Designing an antibody Fv against acylphosphatase

The target is acylphosphatase from Beijerinckiaceae: MTGAKWIVRVRIGGRVQGVGFRAWTEKEANARGIEGWVRNRSNGEVEALFAGPRDAVEALCAACWRGPAHAWVESVEIVEADAATLGGRSVGSGFRQIATI

The starting Fv, with heavy (H:) and light (L:) chains each numbered sequentially: VH: EVQLQESGPSLVKPSQTLSLTCSVTGDSVTKNDWSWIRKFPGNKLEYMGYIMGLGFTIYHPSLKSRISITRDTSKNQYYLQLNSVTTEDTATYYCASLNDGVWGAGTTVTVSS VL: DIVLTQSPATLSVTPGDSVSLSCRASQSVYSKLHWYQQKSHESPRLLIKYASSLQSGIPSRFSGSGSGTDFTLSINSVETEDFGMYFCQQRYSVLDTFGGGTKLEIK

Modelled complex:
């Protein structure tokens, strides 16, 4: 049985678009067994939803303050989310990039 | 603007627990990452760890067995506990918002019999 | 841990001189290197973020350059209020590390 998953929504500000942030996030999440998604926001932020074991989610949130090599991260806002925000997720769907909004 | 102030004892005996408080004004302790750093005699700086807005903690591996960073959101404070101190823990301790580059003035703690 | 090596340990200058302080990282930190000034009995003061981004309120005589492993803090026309300790900080790894510092003193 899958252990309880912790779900957070993350908003990342700074010079974070156009620097490979989404691809970096996807790679890091998959390496940690984290499900969810990442997207650009039209306001310049990167937004993500992380679902997984608490320790793994915490580690990925900490890693977001660093980001990919060329990112300049100035803010990381984290809020808890519930399973309803995962929408459309199925077993084995992993972590993916989704459309900009 | 964001301001941080350390408080706590200036003298702690070996084997006891060092407990420090950081008071935060100008920002909520729930919205940023809040760090503890120490400066040893000889000016070497060590990043001890931090607490994130939801209470996540990241600790330096060398301290992980004896460090605890916690917070009290109602007082807008966060805390350092360092167990089982020795004279090698004598240092000036700083709280900081390193993402903002803002540090407290520091508090010197001596560990001595 | 990523080791940051600063040189020289001490730099003696006359006001009006221009100087450069070095920070070298044991592995690439890309541009995730920051510079602080710390005067006696004061909190560290952030000067430069991301190798070259001058912080608000810092005089334009300060500048930073470099990427990867080699970084430089430059002070053009040193003023008497500039002497003190300067240290670099990397924020590439999950836990920051700091250089040993360069003391800038008046000749």
């Amino acid at each position: 049985m899958t252990g309880a998953k912790w779900i957070v929504r993350v908003r990342i500000g700074g010079r974070v678009q156009g620097v490979g942030f989404r691809a970096w996030t996807e790679k890091e999440a998959n390496a940690r067994g984290i499900e969810g998604w990442v997207r650009n926001r039209s306001n310049g932020e990167v937004e993500a939803l992380f679902a997984g074991p608490r320790d793994a989610v915490e580690a990925l949130c900490a890693a977001c303050w660093r980001g990919p090599a060329h990112a300049w991260v100035e803010s990381v806002e984290i809020v808890e989310a519930d399973a309803a925000t995962l929408g459309g997720r199925s077993v084995g769907s992993g972590f993916r990039q989704i459309a900009t909004i | 603007e964001v301001q941080l102030q350390e408080s706590g004892p200036s003298l702690v005996k070996p084997s006891q627990t060092l407990s420090l408080t950081c008071s935060v004004t100008g920002d909520s302790v729930t919205k940023n990452d809040w760090s503890w750093i120490r400066k040893f005699p000889g000016n070497k700086l060590e990043y001890m760890g931090y607490i994130m807005g939801l209470g996540f903690t990241i600790y330096h591996p060398s301290l992980k067995s004896r460090i605890s960073i916690t917070r009290d959101t109602s007082k807008n404070q966060y805390y350092l506990q360092l167990n089982s101190v020795t004279t090698e823990d004598t240092a000036t301790y700083y709280c900081a918002s390193l993402n903002d580059g803002v540090w407290g003035a520091g508090t010197t703690v001596t560990v001595s019999s | 841990d990523i080791v940051l090596t600063q040189s020289p340990a001490t730099l003696s200058v006359t006001p009006g001189d221009s100087v450069s302080l070095s920070c070298r990282a044991s592995q690439s930190v890309y541009s995730k290197l920051h510079w602080y000034q710390q005067k006696s009995h004061e909190s560290p003061r952030l000067l430069i973020k991301y190798a070259s981004s001058l912080q608000s309120g810092i005089p334009s005589r300060f500048s930073g350059s470099g990427s990867g492993t080699d970084f430089t803090l430059s002070i053009n026309s040193v003023e008497t209020e500039d002497f003190g300790m300067y240290f670099c900080q990397q924020r590439y790894s999950v836990l920051d590390t700091f250089g040993g510092g360069t003391k800038l003193e008046i000749k």

Every structure and every effect on binding described here is a computed prediction, not a measurement.

Trial 1. Engagement of the target by the L:R91->F variant is predicted to wane sharply. In the starting design, this CDR-L3 arginine hydrogen-bonds through its backbone to R66 on the target's helix, although the two side chains carry the same charge. Phenylalanine removes that repulsion, yet the variant has no reliable docking arrangement. The contacts do not explain why, and the starting design remains the baseline.

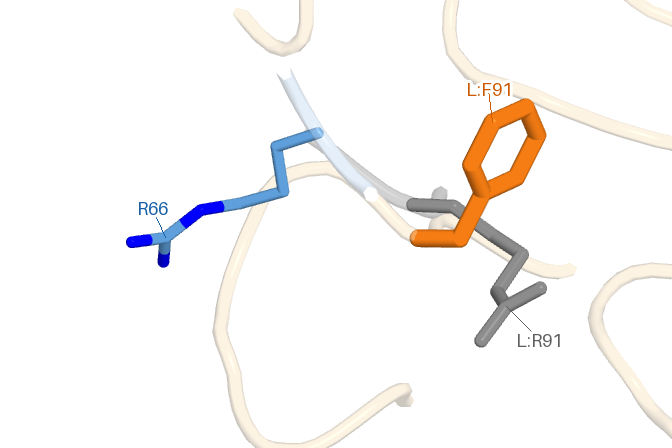
L:R91->F beside target R66, with the old side chain in gray, the new one in orange and the target in blue. These views use one predicted model apiece and draw its polar contacts as dashes; the text counts only contacts that most of the models share.

Trial 2. If L:K32->M is introduced, predicted binding weakens greatly. The CDR-L1 lysine hydrogen-bonds to the backbone of target R66 and P68 and rests against A69, where the helix gives way to a loop. Methionine has a similar reach but cannot donate hydrogen bonds, which probably explains why the model no longer places the binder with confidence.

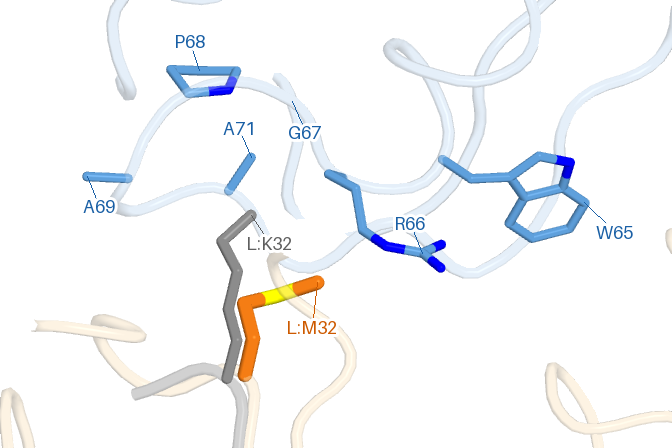
L:K32->M, with the variant overlaid on the earlier design's pose, near target W65, R66, G67, P68, A69 and A71.

Trial 3. Should the binder carry L:Y92->A, its predicted affinity holds steady. Tyrosine and alanine both only graze target R66, so the ring at this CDR-L3 position seems to contribute little. L:K32 gains a hydrogen bond to the backbone of target G67, without evident benefit. The baseline is unchanged.

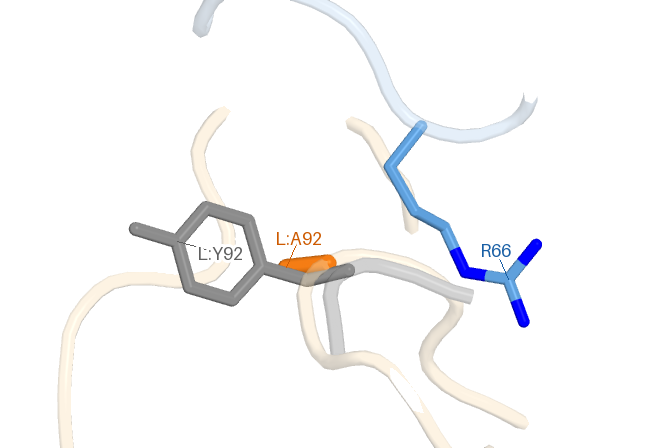
L:Y92->A next to target R66.

Trial 4. If H:L54->Q is applied, computed binding goes down. The CDR-H2 leucine lies against W6, I78 and V79, a hydrophobic patch on the target's strands. With glutamine, the position of the binder becomes uncertain. A polar amide is probably a poor fit for a surface that offers mainly nonpolar contact, and leucine stays.

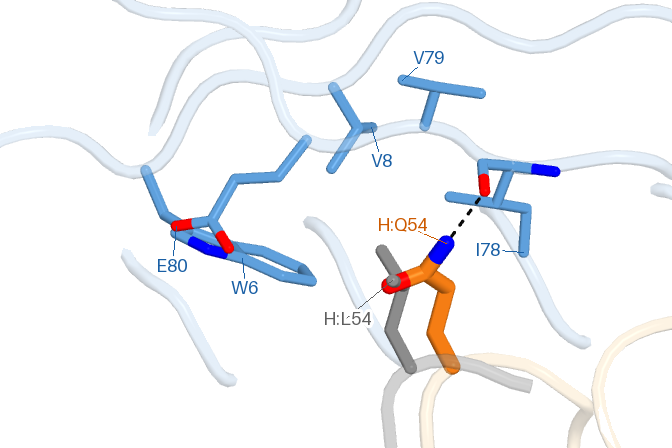
H:L54->Q with target W6, V8, I78, V79 and E80.

Trial 5. The L:Y30->G variant seems, in the model, to bind less strongly than the baseline. The CDR-L1 tyrosine covers A69 in the target's loop, whereas glycine only brushes A69 and H70. New packing between L:K32 and target R66 does not compensate. The likely cost is the lost ring contact, perhaps along with the extra flexibility that glycine brings.

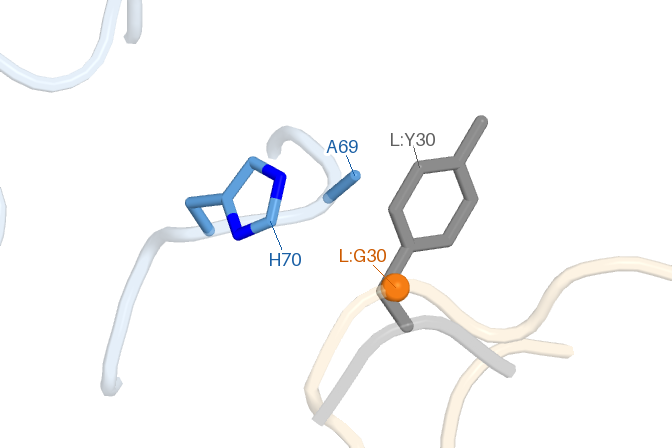
L:Y30->G near target A69 and H70.

Trial 6. Predicted engagement of the target intensifies with H:I58->P. The CDR-H2 isoleucine packs against A62 on the target's helix, while proline hardly reaches it, so the benefit appears to be indirect. H:M52 now contacts target W65, and H:N99 in CDR-H3 gains hydrogen bonds to the backbone of target V73 and E74, although H:D33 loses its hydrogen bond to W65. Proline restricts the backbone and may shift how the heavy chain sits. This variant becomes the baseline.

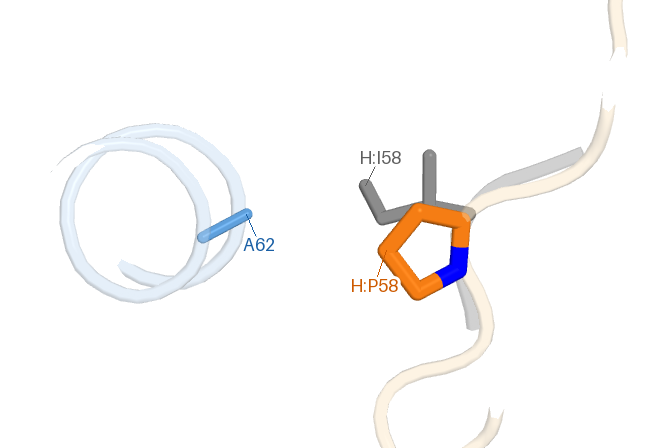
H:I58->P beside target A62.

Trial 7. If L:Y50->N is introduced, binding is expected to weaken severely. The CDR-L2 tyrosine lies against W72 in the target's loop and hydrogen-bonds to the backbone of V73. Asparagine is polar too, but it is shorter and has no ring, and the variant yields no trustworthy pose. This suggests that the site needs the tyrosine's size and reach.

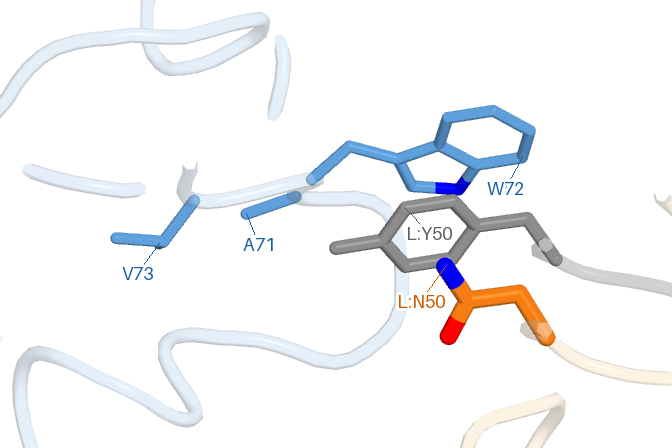
L:Y50->N with target A71, W72 and V73.

Trial 8. Should the binder carry L:Y92->F, its computed affinity stays where it is. Phenylalanine, like tyrosine, makes only glancing contact with target R66. Together with trial 3, this indicates that neither the hydroxyl nor the ring matters much here. The baseline keeps tyrosine.

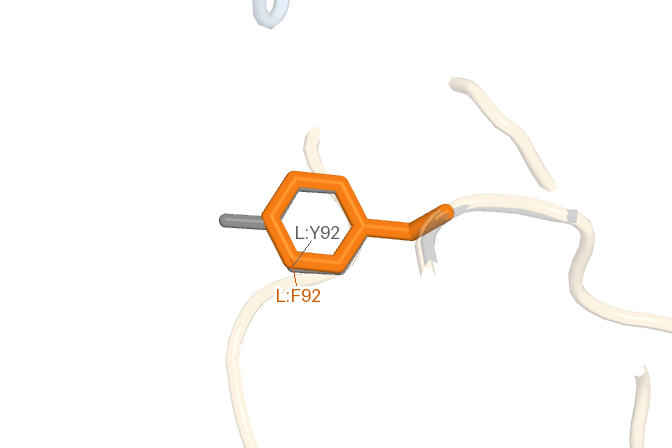
L:Y92->F, with no target residue near enough to be drawn.

Trial 9. With L:D96->L applied, predicted binding drops. The CDR-L3 aspartate forms a salt bridge with target R66, while leucine makes no lasting contact with the target. L:R91 also loses its backbone hydrogen bond to R66, and H:N99 loses its bond to the backbone of target V73. The negative charge probably holds R66 in place for the surrounding interactions, so aspartate is retained.

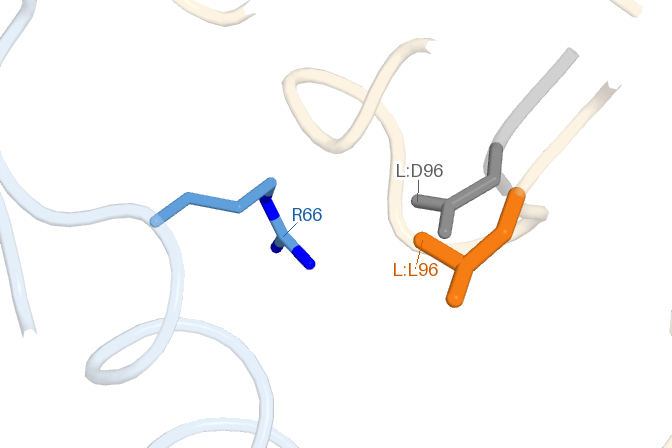
L:D96->L beside target R66.

Trial 10. It seems from the prediction that the L:Y50->G variant binds less strongly than the baseline. Glycine gives up the hydrogen bond to target V73 and scarcely contacts W72. L:K32 and L:H34 now pack against W72, and L:K32 bonds to the backbone of target A71, but H:N99 loses its contacts with V73 and E74. The neighbors may partly fill the vacated space, which could explain why glycine costs less than asparagine. Neither replaces the tyrosine.

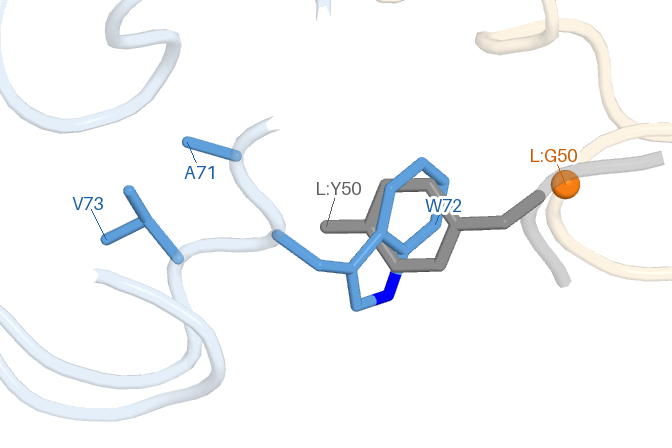
L:Y50->G with target A71, W72 and V73.

Trial 11. Modelled engagement by the L:R91->S variant falls steeply. The arginine's backbone hydrogen bond to target R66 should in principle be available to serine, and the like charge is gone, yet no dependable pose emerges. On this baseline a small polar residue fares as poorly as the aromatic one did in trial 1, and again the contacts offer no explanation.

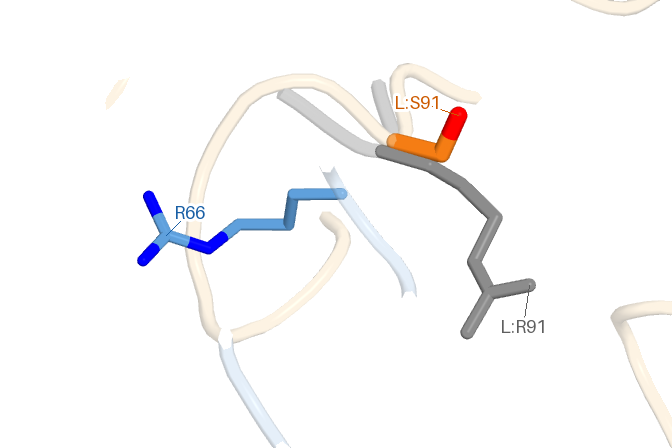
L:R91->S next to target R66.

Trial 12. If H:D33->L is introduced, predicted binding improves. Since trial 6, this CDR-H1 aspartate has rested against target W65 without hydrogen-bonding to it. Leucine keeps the contact, and H:N99 loses its packing against target E74. Burying a carboxylate without a partner is costly, so a nonpolar side chain plausibly suits the tryptophan better. The mutation joins H:I58->P in the baseline.

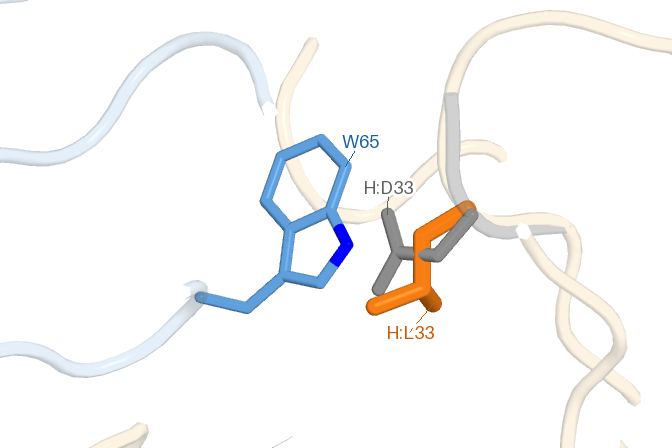
H:D33->L against target W65.

Trial 13. Should the binder carry H:M52->F, its predicted affinity rises. The CDR-H2 methionine contacts C61, A62 and W65 on the target's helix. Phenylalanine keeps all of these and also reaches I78 on the neighboring strand, while H:F56 gains packing against target W6. The broad, rigid ring appears to fill the hydrophobic space between helix and strand more completely. This mutation is carried forward as well.

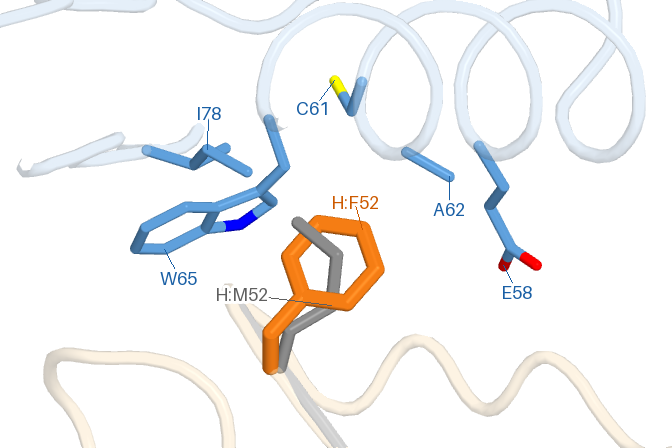
H:M52->F among target E58, C61, A62, W65 and I78.

Trial 14. If L:V94->I is applied, computed binding stays flat. Both residues at this CDR-L3 position hydrogen-bond to target R66 through the backbone, and the larger isoleucine also touches target A62 and A63. That added contact may be too modest to matter. The baseline keeps valine.

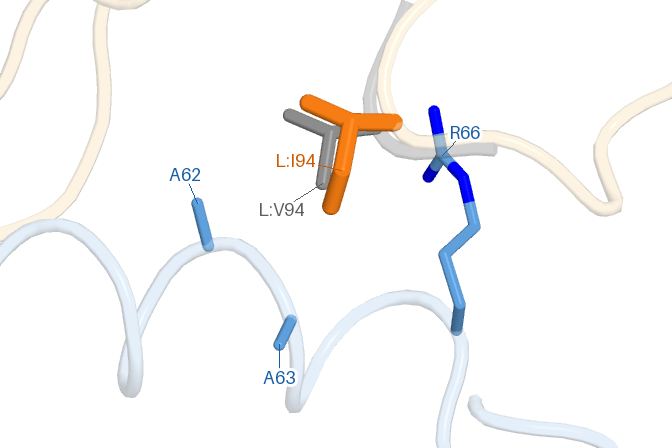
L:V94->I with target A62, A63 and R66.

Trial 15. The L:S31->E variant appears, by prediction, to bind about as strongly as the baseline. This CDR-L1 serine now only skims target W72. Glutamate forms a salt bridge with target R15, hydrogen-bonds to H70 and W72, and packs against W72. The cost of stripping water from the charged group may cancel these gains, a reminder that more contacts need not mean a better design. Serine stays.

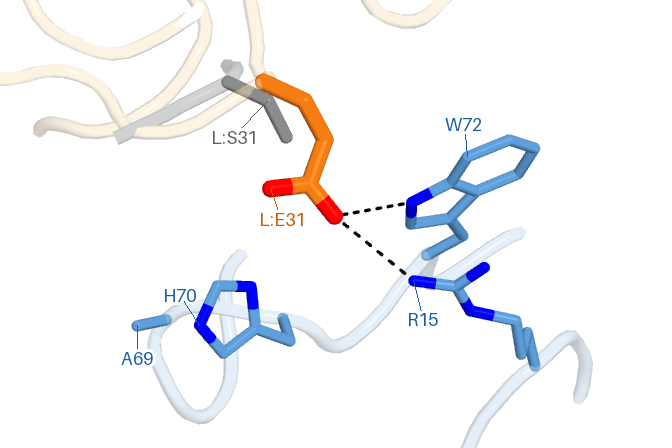
L:S31->E with target R15, A69, H70 and W72.

Trial 16. Predicted engagement of the target persists unchanged with L:S93->D. Serine and aspartate at this CDR-L3 position make the same backbone hydrogen bond to target R66, and the new carboxylate forms no salt bridge. The side chain seems to matter little when the backbone provides the contact. The mutation is not adopted.

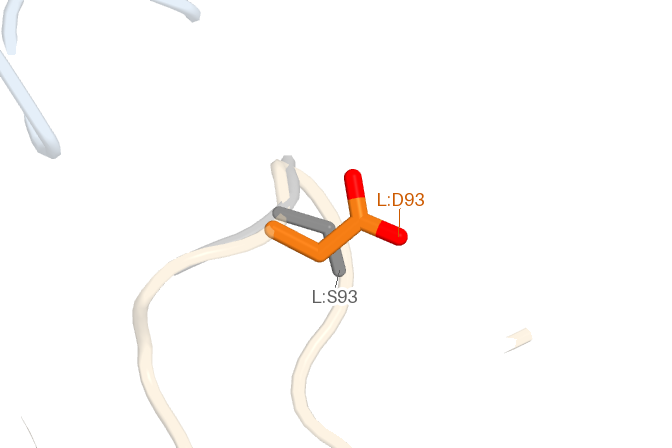
L:S93->D, with no target residue within drawing distance.

Trial 17. If L:R91->S is introduced into the present baseline, binding is expected to stay about the same. Serine loses both the backbone hydrogen bond and the like-charge proximity to target R66, which it now hardly touches. The same mutation was very damaging in trial 11, before H:D33->L + H:M52->F entered the baseline. Better heavy-chain packing may now hold the complex together without the arginine, though the trials do not show whether both mutations are needed for that. The baseline retains arginine.

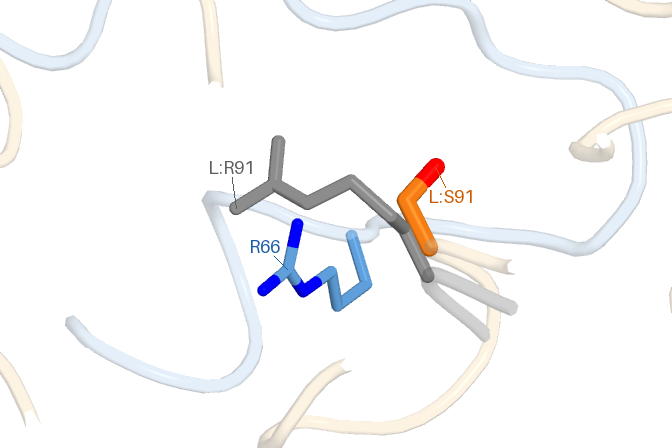
L:R91->S beside target R66.

Trial 18. Should the binder carry H:F52->K, its predicted affinity falls dramatically. Phenylalanine sits against target C61, A62, W65 and I78, whereas lysine holds no stable contact. H:L54 also loses its packing against target E80, and H:F56 comes away from W6 and C61. A site that accepts methionine and prefers phenylalanine probably cannot bury a charge, and the disruption spreads along CDR-H2. Phenylalanine stays.

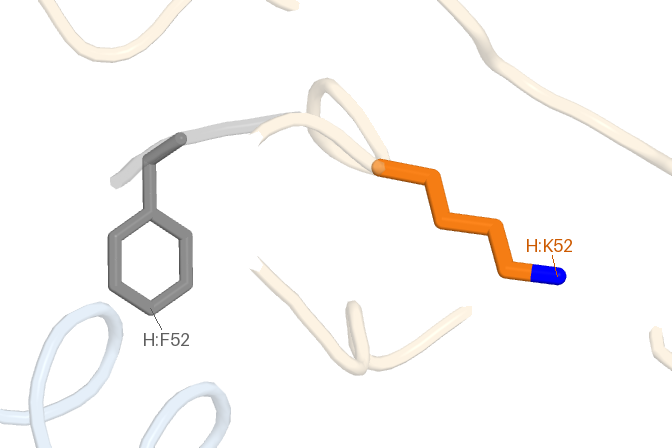
H:F52->K, with the previous binder overlaid on the new pose and no target residue close enough to be drawn.

The best design is H:D33->L + H:M52->F + H:I58->P, with the light chain unchanged. It is predicted to bind far better than the starting design, and its interface is modelled with confidence.

Final sequence: VH: EVQLQESGPSLVKPSQTLSLTCSVTGDSVTKNLWSWIRKFPGNKLEYMGYIFGLGFTPYHPSLKSRISITRDTSKNQYYLQLNSVTTEDTATYYCASLNDGVWGAGTTVTVSS VL: DIVLTQSPATLSVTPGDSVSLSCRASQSVYSKLHWYQQKSHESPRLLIKYASSLQSGIPSRFSGSGSGTDFTLSINSVETEDFGMYFCQQRYSVLDTFGGGTKLEIK

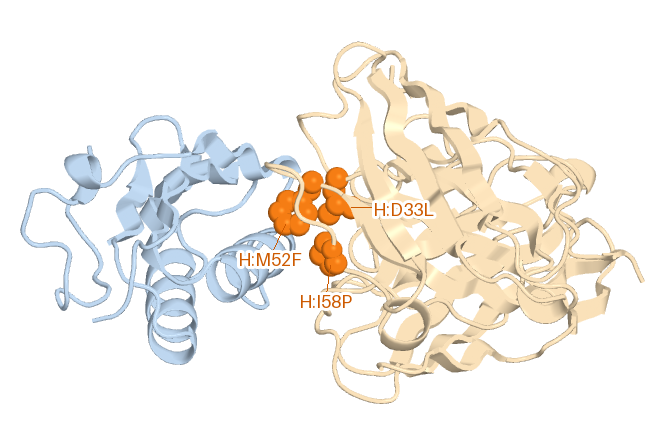
The whole final complex, with the target in pale blue, the binder in pale orange and the side chains that differ from the start as orange spheres.

Against this target, the predictions favor a nonpolar heavy-chain surface over the helix and adjacent strands. That means leucine at H:33 against target W65, phenylalanine at H:52 between C61, A62, W65 and I78, and leucine at H:54 against W6, I78 and V79, with H:F56 alongside. Proline at H:58 seems to help indirectly, and H:N99 supplies hydrogen bonds to the backbone of target V73 and E74.

On the light chain, the predictions favor an acid at L:96 to pair with target R66, a lysine at L:32 to bond to the backbone at the helix end, and tyrosines at L:30 and L:50 to cover target A69 and W72. Positions L:31, L:92, L:93 and L:94 tolerate the substitutions tried but gain nothing from them. Arginine is the safer choice at L:91, where serine is tolerated only with the improved heavy chain. The changes to avoid are charged or polar side chains in the heavy chain's hydrophobic patch, nonpolar replacements for L:K32 or L:D96, and small residues in place of the tyrosines at L:30 and L:50.